# Nanobody swaps against a bacterial DUF2531 family protein

Target, a bacterial DUF2531 family protein: MTLLSSLLLTVALTGQASPPTPDPVVNDAVSVCQQFVHVRLGNAVKPDEIRVQPVPKRAGEWLVDGKIKGPEGPLLFACLLRQGERWELLNFSLWAPQPLNSA

Starting nanobody, numbered sequentially rather than by an antibody scheme: QLQLVESGGGLVQAGGSLRLSCTASGFVYNMGWFRQGPGKEREFVASINVKSGSTYYADSVKGRFTISRDNAKNTLYLQMNSLKSEDTAVYYCAAQPDEIGGFVVFDGLYDYWGKGTRVTVSS

Predicted complex (target, then binder):
């Protein structure tokens, strides 16, 4: 009975975890955006909490955003990309998070 | 079709304040302000996500400008304080009716635009 209860708990726990959604275009968009991040900040930075999403009603356009623990504190980044034979950077932004009362 | 109407632009002395308004004719999920100065490309000023309330500011305006929204009036505001001559521009309201999460800071993410309101900061 304990093994069956453990299996049921495992299924319930695994049922709550969402699987990743691997997609070659998503991986390409992340790679392109990370190259621009590294150009601006150097190869030692490690982007985190990366989100990739298609721009609604704009076929081939992708938004990649995330954050970096930079050498002088946290930074946010965003890339607007167009997919094609060669990916195009349509726009890039890098900024510090809004500080609370630490201004 | 969603329509955006800006108001509140004008002439103001450096160090002064001005409040811009933008009323949307329908529901939107993301709104923002952009500006284009003389001889310059259009640049991001501030954005707000209507659902989460998250705001983002260009570094050049942080601490001086405040974006806010009156949901009942479907109206976006930009409070501009400590104005500088560099803030002289046509200010555009922009909106995206579809939900986009994260940092909606690029003009290409906005499908609807107002005609703009001119702000001139004199020294």
């Amino acid at each position: 009975m304990t093994l069956l209860s453990s299996l049921l708990l495992t299924v319930a726990l695994t049922g709550q975890a969402s699987p990743p959604t691997p997609d070659p275009v998503v991986n390409d968009a992340v790679s392109v955006c990370q190259q621009f991040v590294h150009v601006r900040l150097g190869n030692a930075v490690k982007p985190d909490e990366i989100r990739v999403q298609p721009v609604p009603k704009r076929a081939g356009e992708w938004l990649v955003d995330g954050k970096i623990k930079g050498p002088e504190g946290p930074l946010l980044f965003a890339c607007l990309l167009r997919q094609g034979e060669r990916w195009e950077l349509l726009n890039f932004s890098l900024w510090a998070p809004q500080p609370l009362n630490s201004a | 079709q969603l329509q955006l109407v800006e108001s509140g632009g004008g002439l103001v002395q450096a160090g002064g304040s001005l409040r811009l308004s933008c009323t949307a004719s329908g529901f939107v999920y993301n709104m923002g302000w952009f500006r284009q100065g003389p001889g310059k490309e259009r640049e991001f000023v501030a954005s707000i996500n209507v659902k989460s309330g998250s705001t983002y500011y260009a570094d050049s305006v942080k601490g001086r400008f405040t974006i806010s929204r009156d949901n009942a009036k479907n109206t976006l505001y930009l409070q501009m304080n400590s104005l500088k001559s560099e803030d002289t521009a046509v200010y555009y309201c922009a909106a995206q009716p579809d939900e986009i999460g994260g940092f909606v800071v690029f003009d290409g993410l906005y499908d609807y635009w107002g005609k703009g309101t001119r702000v001139t900061v004199s020294s």

All structures here are computer predictions, and every outcome is calculated from the modelled interface rather than measured.

## p.Phe106Tyr

Binder Phe106, in CDR3, rests against target strand residues Leu63, Ala78, Cys79, Leu80, Asn91, Phe92 and Ser93. Swapping it for tyrosine is predicted to impair binding severely, so the starting design remains the reference. The mutant has no reliable bound pose, perhaps because this largely nonpolar patch accommodates a hydroxyl poorly.

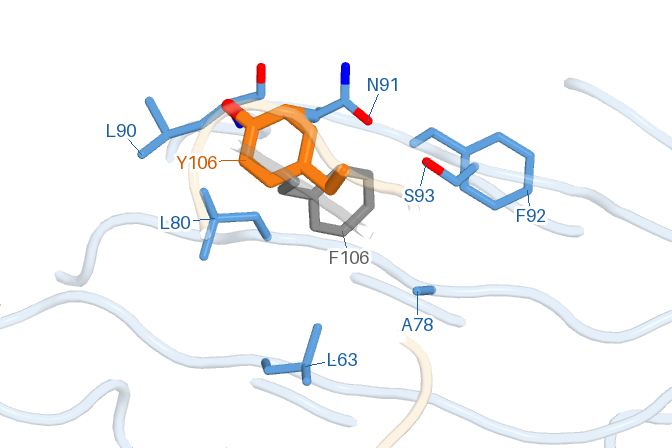
The p.Phe106Tyr swap, with the old side chain gray, the new one orange, and target residues including Leu63, Ala78 and Phe92 blue. Only one of the repeated predictions is pictured each time, with dashes for its possible hydrogen bonds; the text goes by what most predictions agree on, which may be fewer bonds.

## p.Gly102Lys

Binder Gly102 only grazes target Arg51 and Asp65. Lysine here is predicted to be harmful, and glycine stays. The mutant cannot be placed with confidence, so contacts offer no explanation, though the loop may lack room for a side chain.

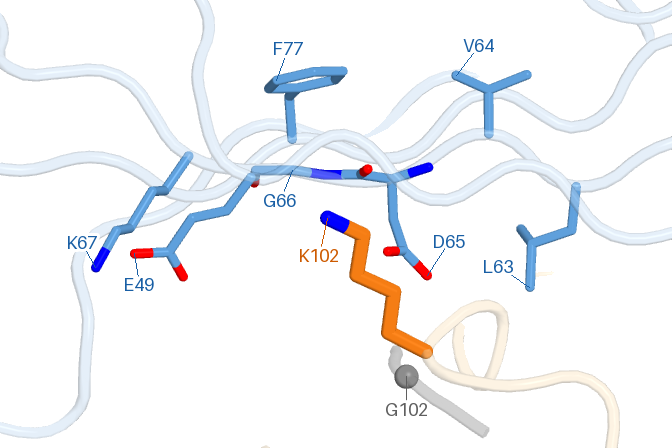
The p.Gly102Lys mutant laid onto the reference pose, with target Glu49, Asp65 and Lys67.

## p.Phe103Pro

Binder Phe103 lies against target Asp65, Leu76 and Trp95, with a backbone hydrogen bond to Asp65. Proline is predicted to improve binding, and this mutant becomes the reference.

Pro103 still touches Asp65 and Trp95 but gives up Leu76 and the hydrogen bond, while binder Asp59 gains contact with Trp95. Proline restricts the backbone, so it may hold the loop in a shape that repays those losses.

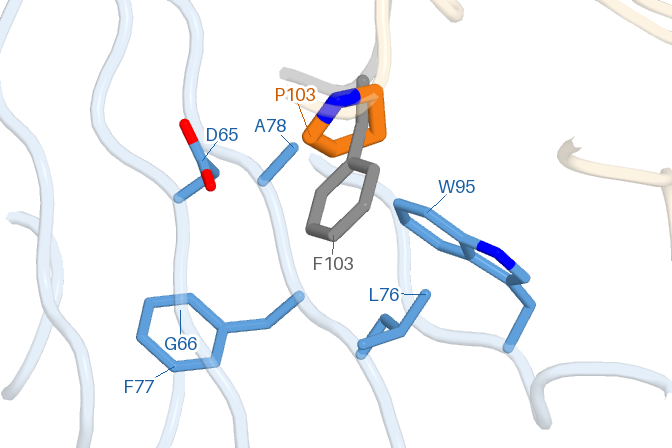
The p.Phe103Pro swap beside target Asp65, Leu76 and Trp95.

## p.Tyr110Asp

Binder Tyr110 makes only glancing contact with target Arg58. Aspartate is predicted to be very harmful and is not kept. No dependable pose emerges, and such a marginal contact hardly explains the loss. The ring may instead support the nanobody's own CDR3 conformation.

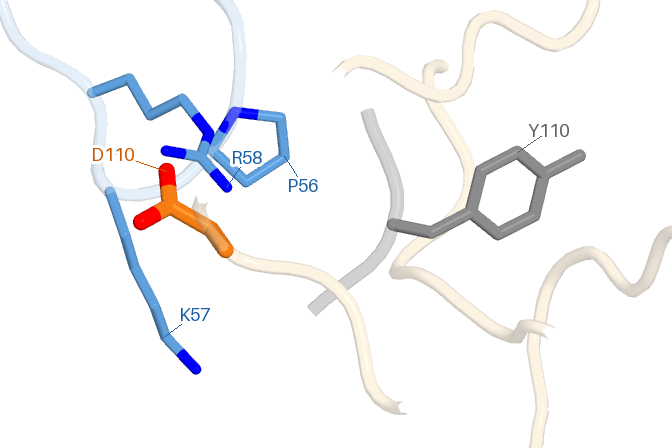
The p.Tyr110Asp mutant overlaid on the reference pose, with target Pro56, Lys57 and Arg58.

## p.Asp98Glu

Binder Asp98 touches target Pro56 and forms a salt bridge with Lys57 in the same loop. Lengthening it to glutamate is predicted to be harmless but no real help, so the reference stands. Glu98 keeps both interactions and adds packing against Lys57, suggesting that either acid reaches this flexible lysine.

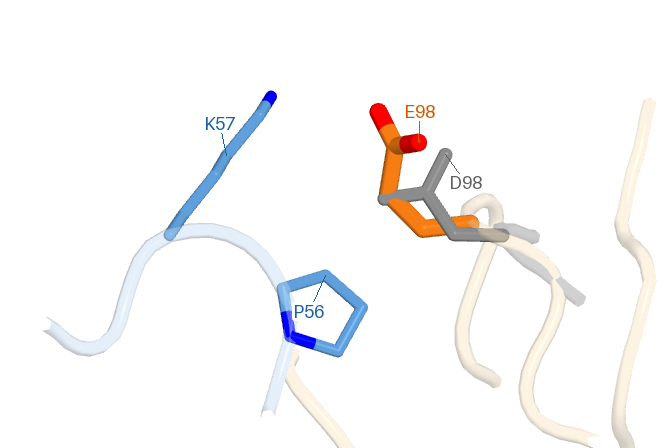
The p.Asp98Glu swap with target Pro56 and Lys57.

## p.Ile100Asn

Binder Ile100 sits against target Pro56. The change to asparagine is predicted to impair binding sharply, and isoleucine is retained. The mutant's placement is uncertain. A polar amide is probably a poor substitute for a hydrocarbon against the nonpolar proline ring.

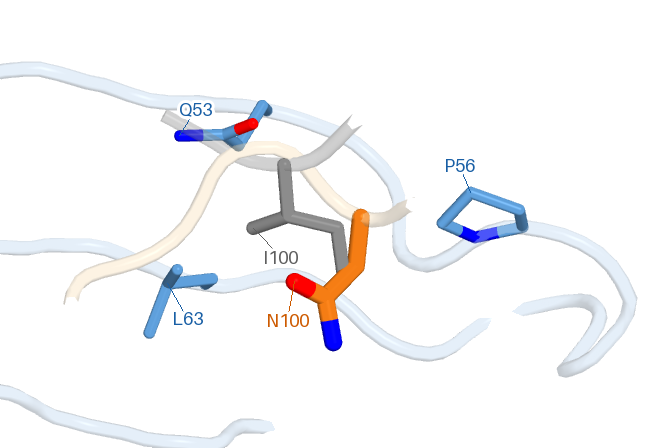
The p.Ile100Asn swap near target Gln53, Pro56 and Leu63.

## p.Phe106Val

Valine replaces binder Phe106, whose ring spans target Leu63, Ala78 to Leu80 and Asn91 to Ser93. This is predicted to be very harmful, leaving the reference as it is. No convincing complex results. Valine is hydrophobic, but likely too short to cover the patch.

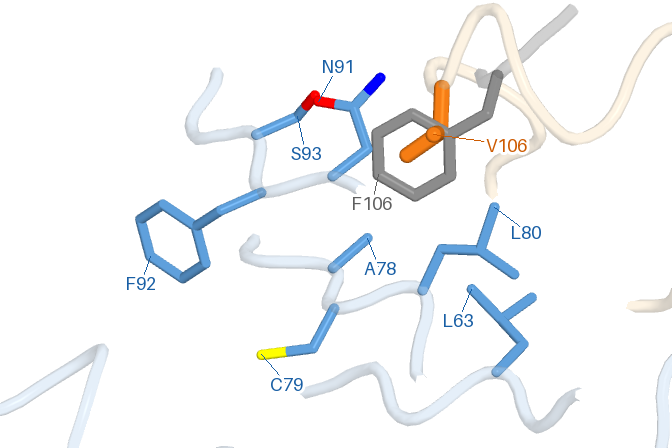
The p.Phe106Val swap among target residues including Leu63, Leu80 and Phe92.

## p.Gly101Asp

Binder Gly101 hydrogen-bonds through its backbone to target Gln53. An aspartate here is predicted to be helpful, and it joins Pro103 in the reference. The same backbone bond persists, so the contacts do not explain the gain. Attraction to the nearby positive charge of target Arg51 is one possibility.

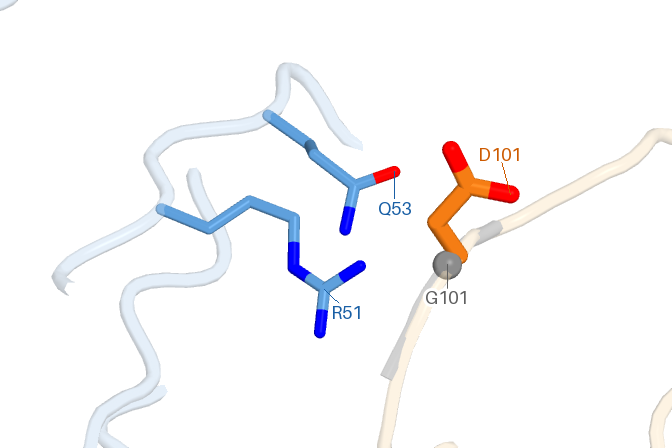
The p.Gly101Asp swap with target Arg51 and Gln53.

## p.Asp98Glu with Asp101 present

In the updated reference, binder Asp98 still meets target Pro56 and pairs with Lys57. Glutamate is predicted to leave binding about the same and is not adopted. It preserves those contacts and also leans on Lys57, so the charge seems to matter more than the length.

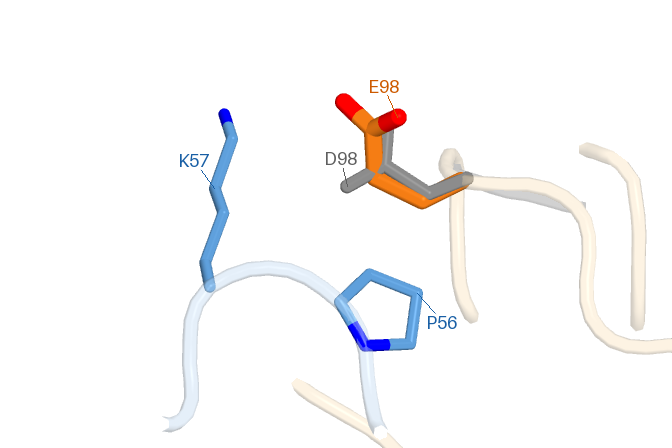
Target Pro56 and Lys57 beside the p.Asp98Glu swap.

## p.Gly102Trp

Binder Gly102, which now just brushes target Arg51, is swapped for tryptophan. The swap is predicted to impair binding greatly, so glycine stays. As with lysine, there is no trustworthy pose. Two chemically different large residues faring poorly suggests tight space, or a backbone turn that needs glycine.

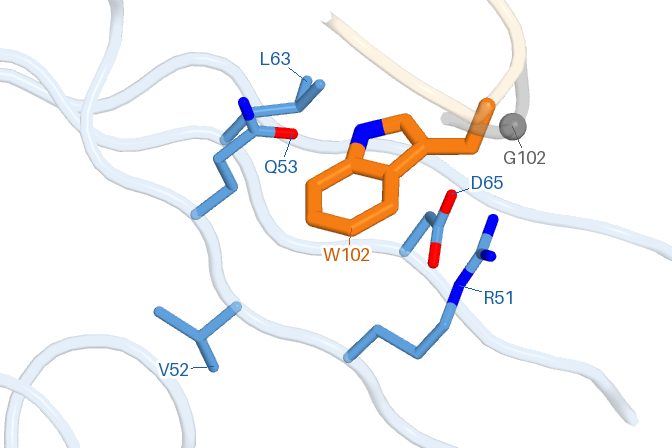
The p.Gly102Trp swap with target residues including Arg51, Gln53 and Asp65.

## p.Pro103Arg

Binder Pro103 contacts target Asp65 and Trp95. Putting arginine in its place is predicted to be very harmful, and proline is kept.

Arg103 forms a salt bridge with target Asp65 and packs against Asp65, Gly66, Leu76 and Trp95, but it also approaches the target's positive Arg51 and Lys67. Repulsion, along with the loss of proline's rigidity, probably outweighs the new ion pair.

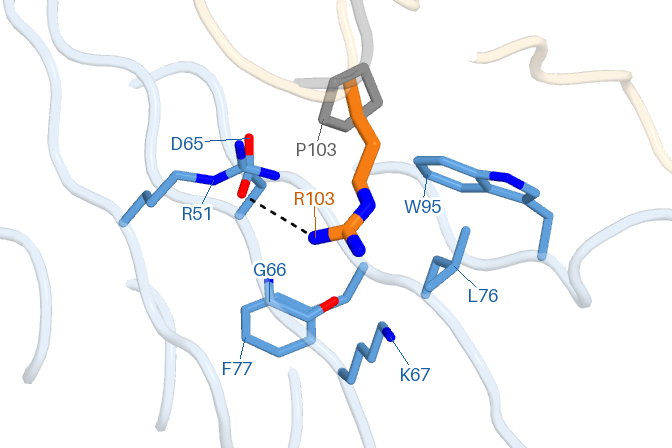
The p.Pro103Arg swap amid target Arg51, Asp65, Lys67 and Trp95.

## p.Val105Ile

Binder Val105 leans on target Trp95. Isoleucine is predicted to be neutral, so valine remains. Ile105 touches the same tryptophan, and binder Tyr56 now does too. Either branched hydrophobic side chain appears to serve, with little to gain from the extra carbon.

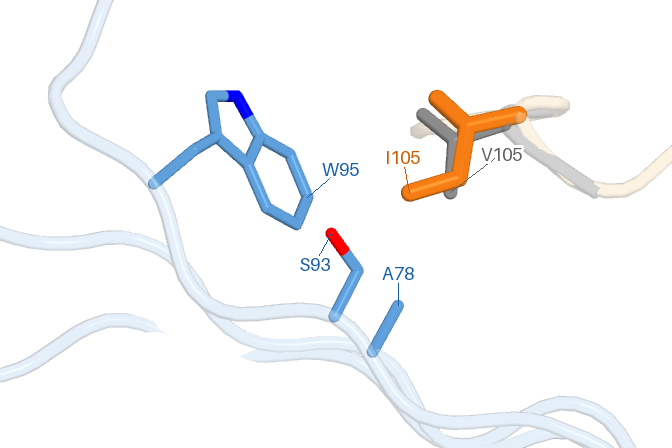
The p.Val105Ile swap near target Ala78, Ser93 and Trp95.

## p.Phe106Met

This mutant puts methionine where binder Phe106 covers target Leu63 and the strands around Ala78 and Phe92. It is predicted to impair binding heavily and is set aside.

Met106 reaches the whole patch except Leu63. Elsewhere, binder Leu109 trades target Val55 for Leu80, and binder Asp59 loses target Trp95. Binder Asp98 adds packing against target Lys57, and binder Gly108 gains a backbone hydrogen bond to target Asn91. These shifts suggest that a flexible chain cannot seat the loop as the flat ring does.

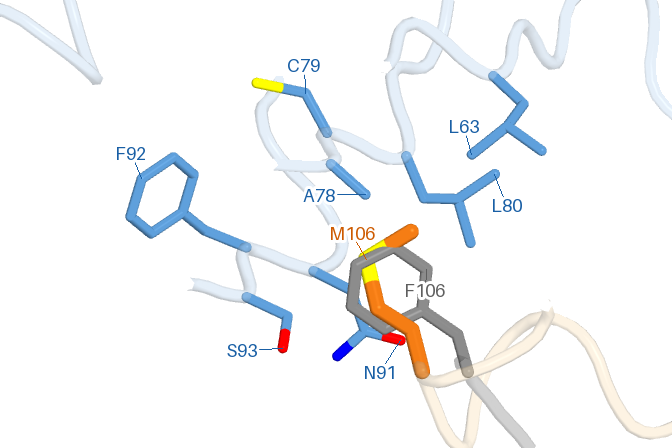
The p.Phe106Met swap with target residues including Leu63, Leu80 and Asn91.

## p.Gly108Ser

The backbone of binder Gly108 hydrogen-bonds to target Arg58. Serine is predicted to improve binding and is carried forward with Asp101 and Pro103. Ser108 makes the same bond, so no new contact at this position accounts for the result. It may steady the backbone in a shape that already suits the target.

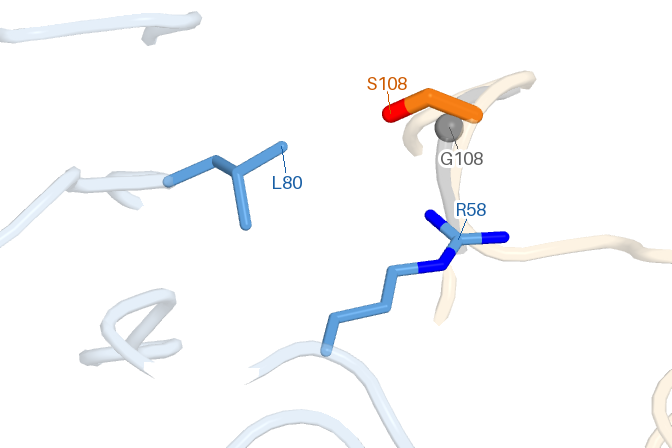
The p.Gly108Ser swap with target Arg58 and Leu80.

## p.Phe106Tyr with Ser108 present

Binder Phe106, still on the target patch that includes Leu63, Cys79 and Phe92, is changed to tyrosine. The swap is again predicted to be very harmful, and phenylalanine stays.

This time there is a pose to inspect. Tyr106 hydrogen-bonds to the backbones of target Ala78 and Ser93 and to the Ser93 side chain, but loses Cys79 and Phe92, while binder Lys62 loses target Pro99. Satisfying the hydroxyl seems to cost more in ring packing than the bonds return.

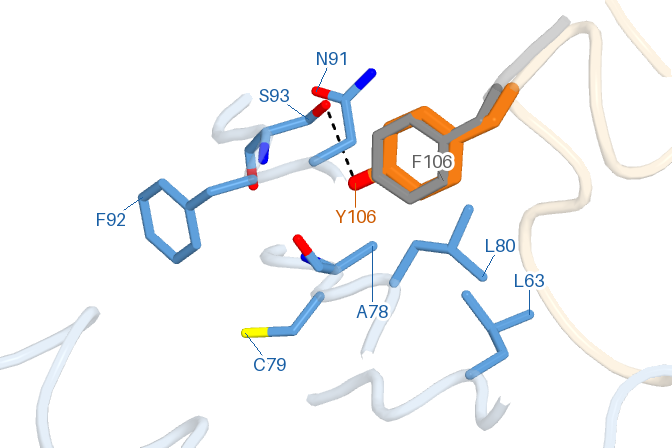
The p.Phe106Tyr swap with target residues including Ala78, Cys79, Phe92 and Ser93.

## p.Asn49Leu

Binder Asn49, in CDR2, has no consistent contact with the target. Leucine is predicted to make little difference to binding, and the reference is unchanged. Leu49 has no steady contact either. Binder Lys62, Asp101 and Phe106 lose packing against target Pro99, Arg51 and Cys79 respectively, which suggests that those particular contacts are marginal.

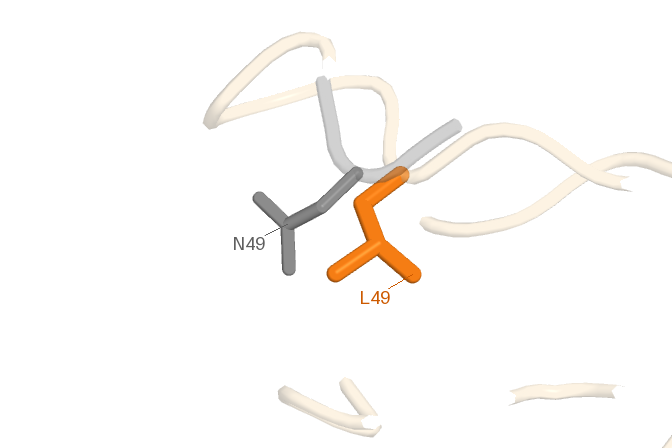
The p.Asn49Leu swap, with no target residue close enough to draw.

## p.Asp98Glu with Asp101 and Ser108 present

Glutamate replaces binder Asp98 at its contact with target Pro56 and salt bridge to Lys57. Once more it is predicted to be harmless without helping, so aspartate stays. Both interactions survive, and the added packing against Lys57 apparently counts for little.

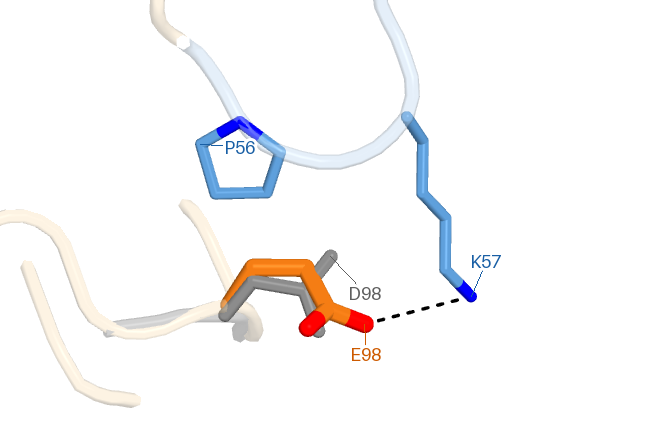
The p.Asp98Glu swap next to target Pro56 and Lys57.

## p.Tyr56Val

Binder Tyr56 skims target Leu76 and Trp95. Valine is predicted to neither improve nor impair binding appreciably and is not taken up. Val56 settles against Trp95. Binder Asp101 exchanges packing against target Arg51 for a backbone hydrogen bond to it, and binder Phe106 loses target Cys79. This peripheral position probably has no need for a ring.

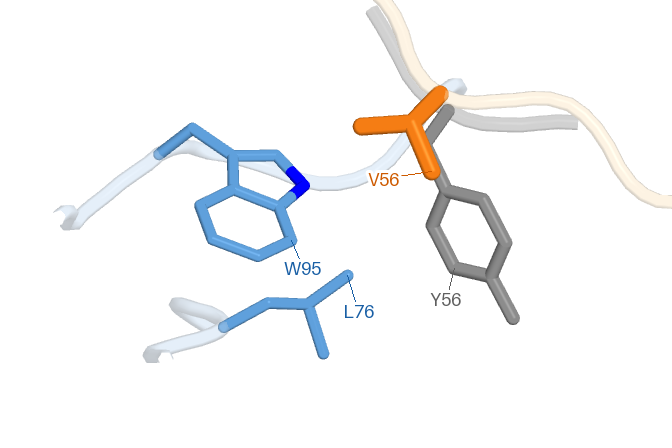
The p.Tyr56Val swap with target Leu76 and Trp95.

## The final design and what the target favors

The best design combines p.Gly101Asp, p.Phe103Pro and p.Gly108Ser, which together are predicted to improve binding greatly over the start.

Final nanobody: QLQLVESGGGLVQAGGSLRLSCTASGFVYNMGWFRQGPGKEREFVASINVKSGSTYYADSVKGRFTISRDNAKNTLYLQMNSLKSEDTAVYYCAAQPDEIDGPVVFDSLYDYWGKGTRVTVSS

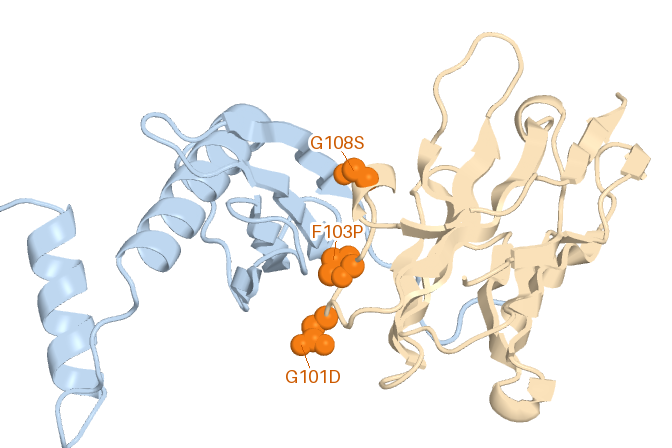
The whole final complex, with the target pale blue, the binder pale orange and side chains that differ from the start as orange spheres.

The predictions favor an interface carried by CDR3, centered on binder Phe106 against the target's strands. Nonpolar side chains support it: binder Ile100 on target Pro56, valine or isoleucine at binder position 105 on target Trp95, and binder Leu109 on target Val55 and Leu63. Either acid at binder position 98 pairs with target Lys57. Outside CDR3, binder Tyr57, Asp59 and Lys62 meet the target stretch from Trp95 to Pro99, though they, like Leu109, are untested.

Within the binder loop, the predictions prefer Asp101, Pro103 and Ser108, possibly because they limit flexibility, while favoring the original Gly102 and Tyr110. They argue against tyrosine, valine or methionine at 106, asparagine at 100, bulk at 102, arginine at 103 and aspartate at 110, even where a swap brings a new hydrogen bond or salt bridge.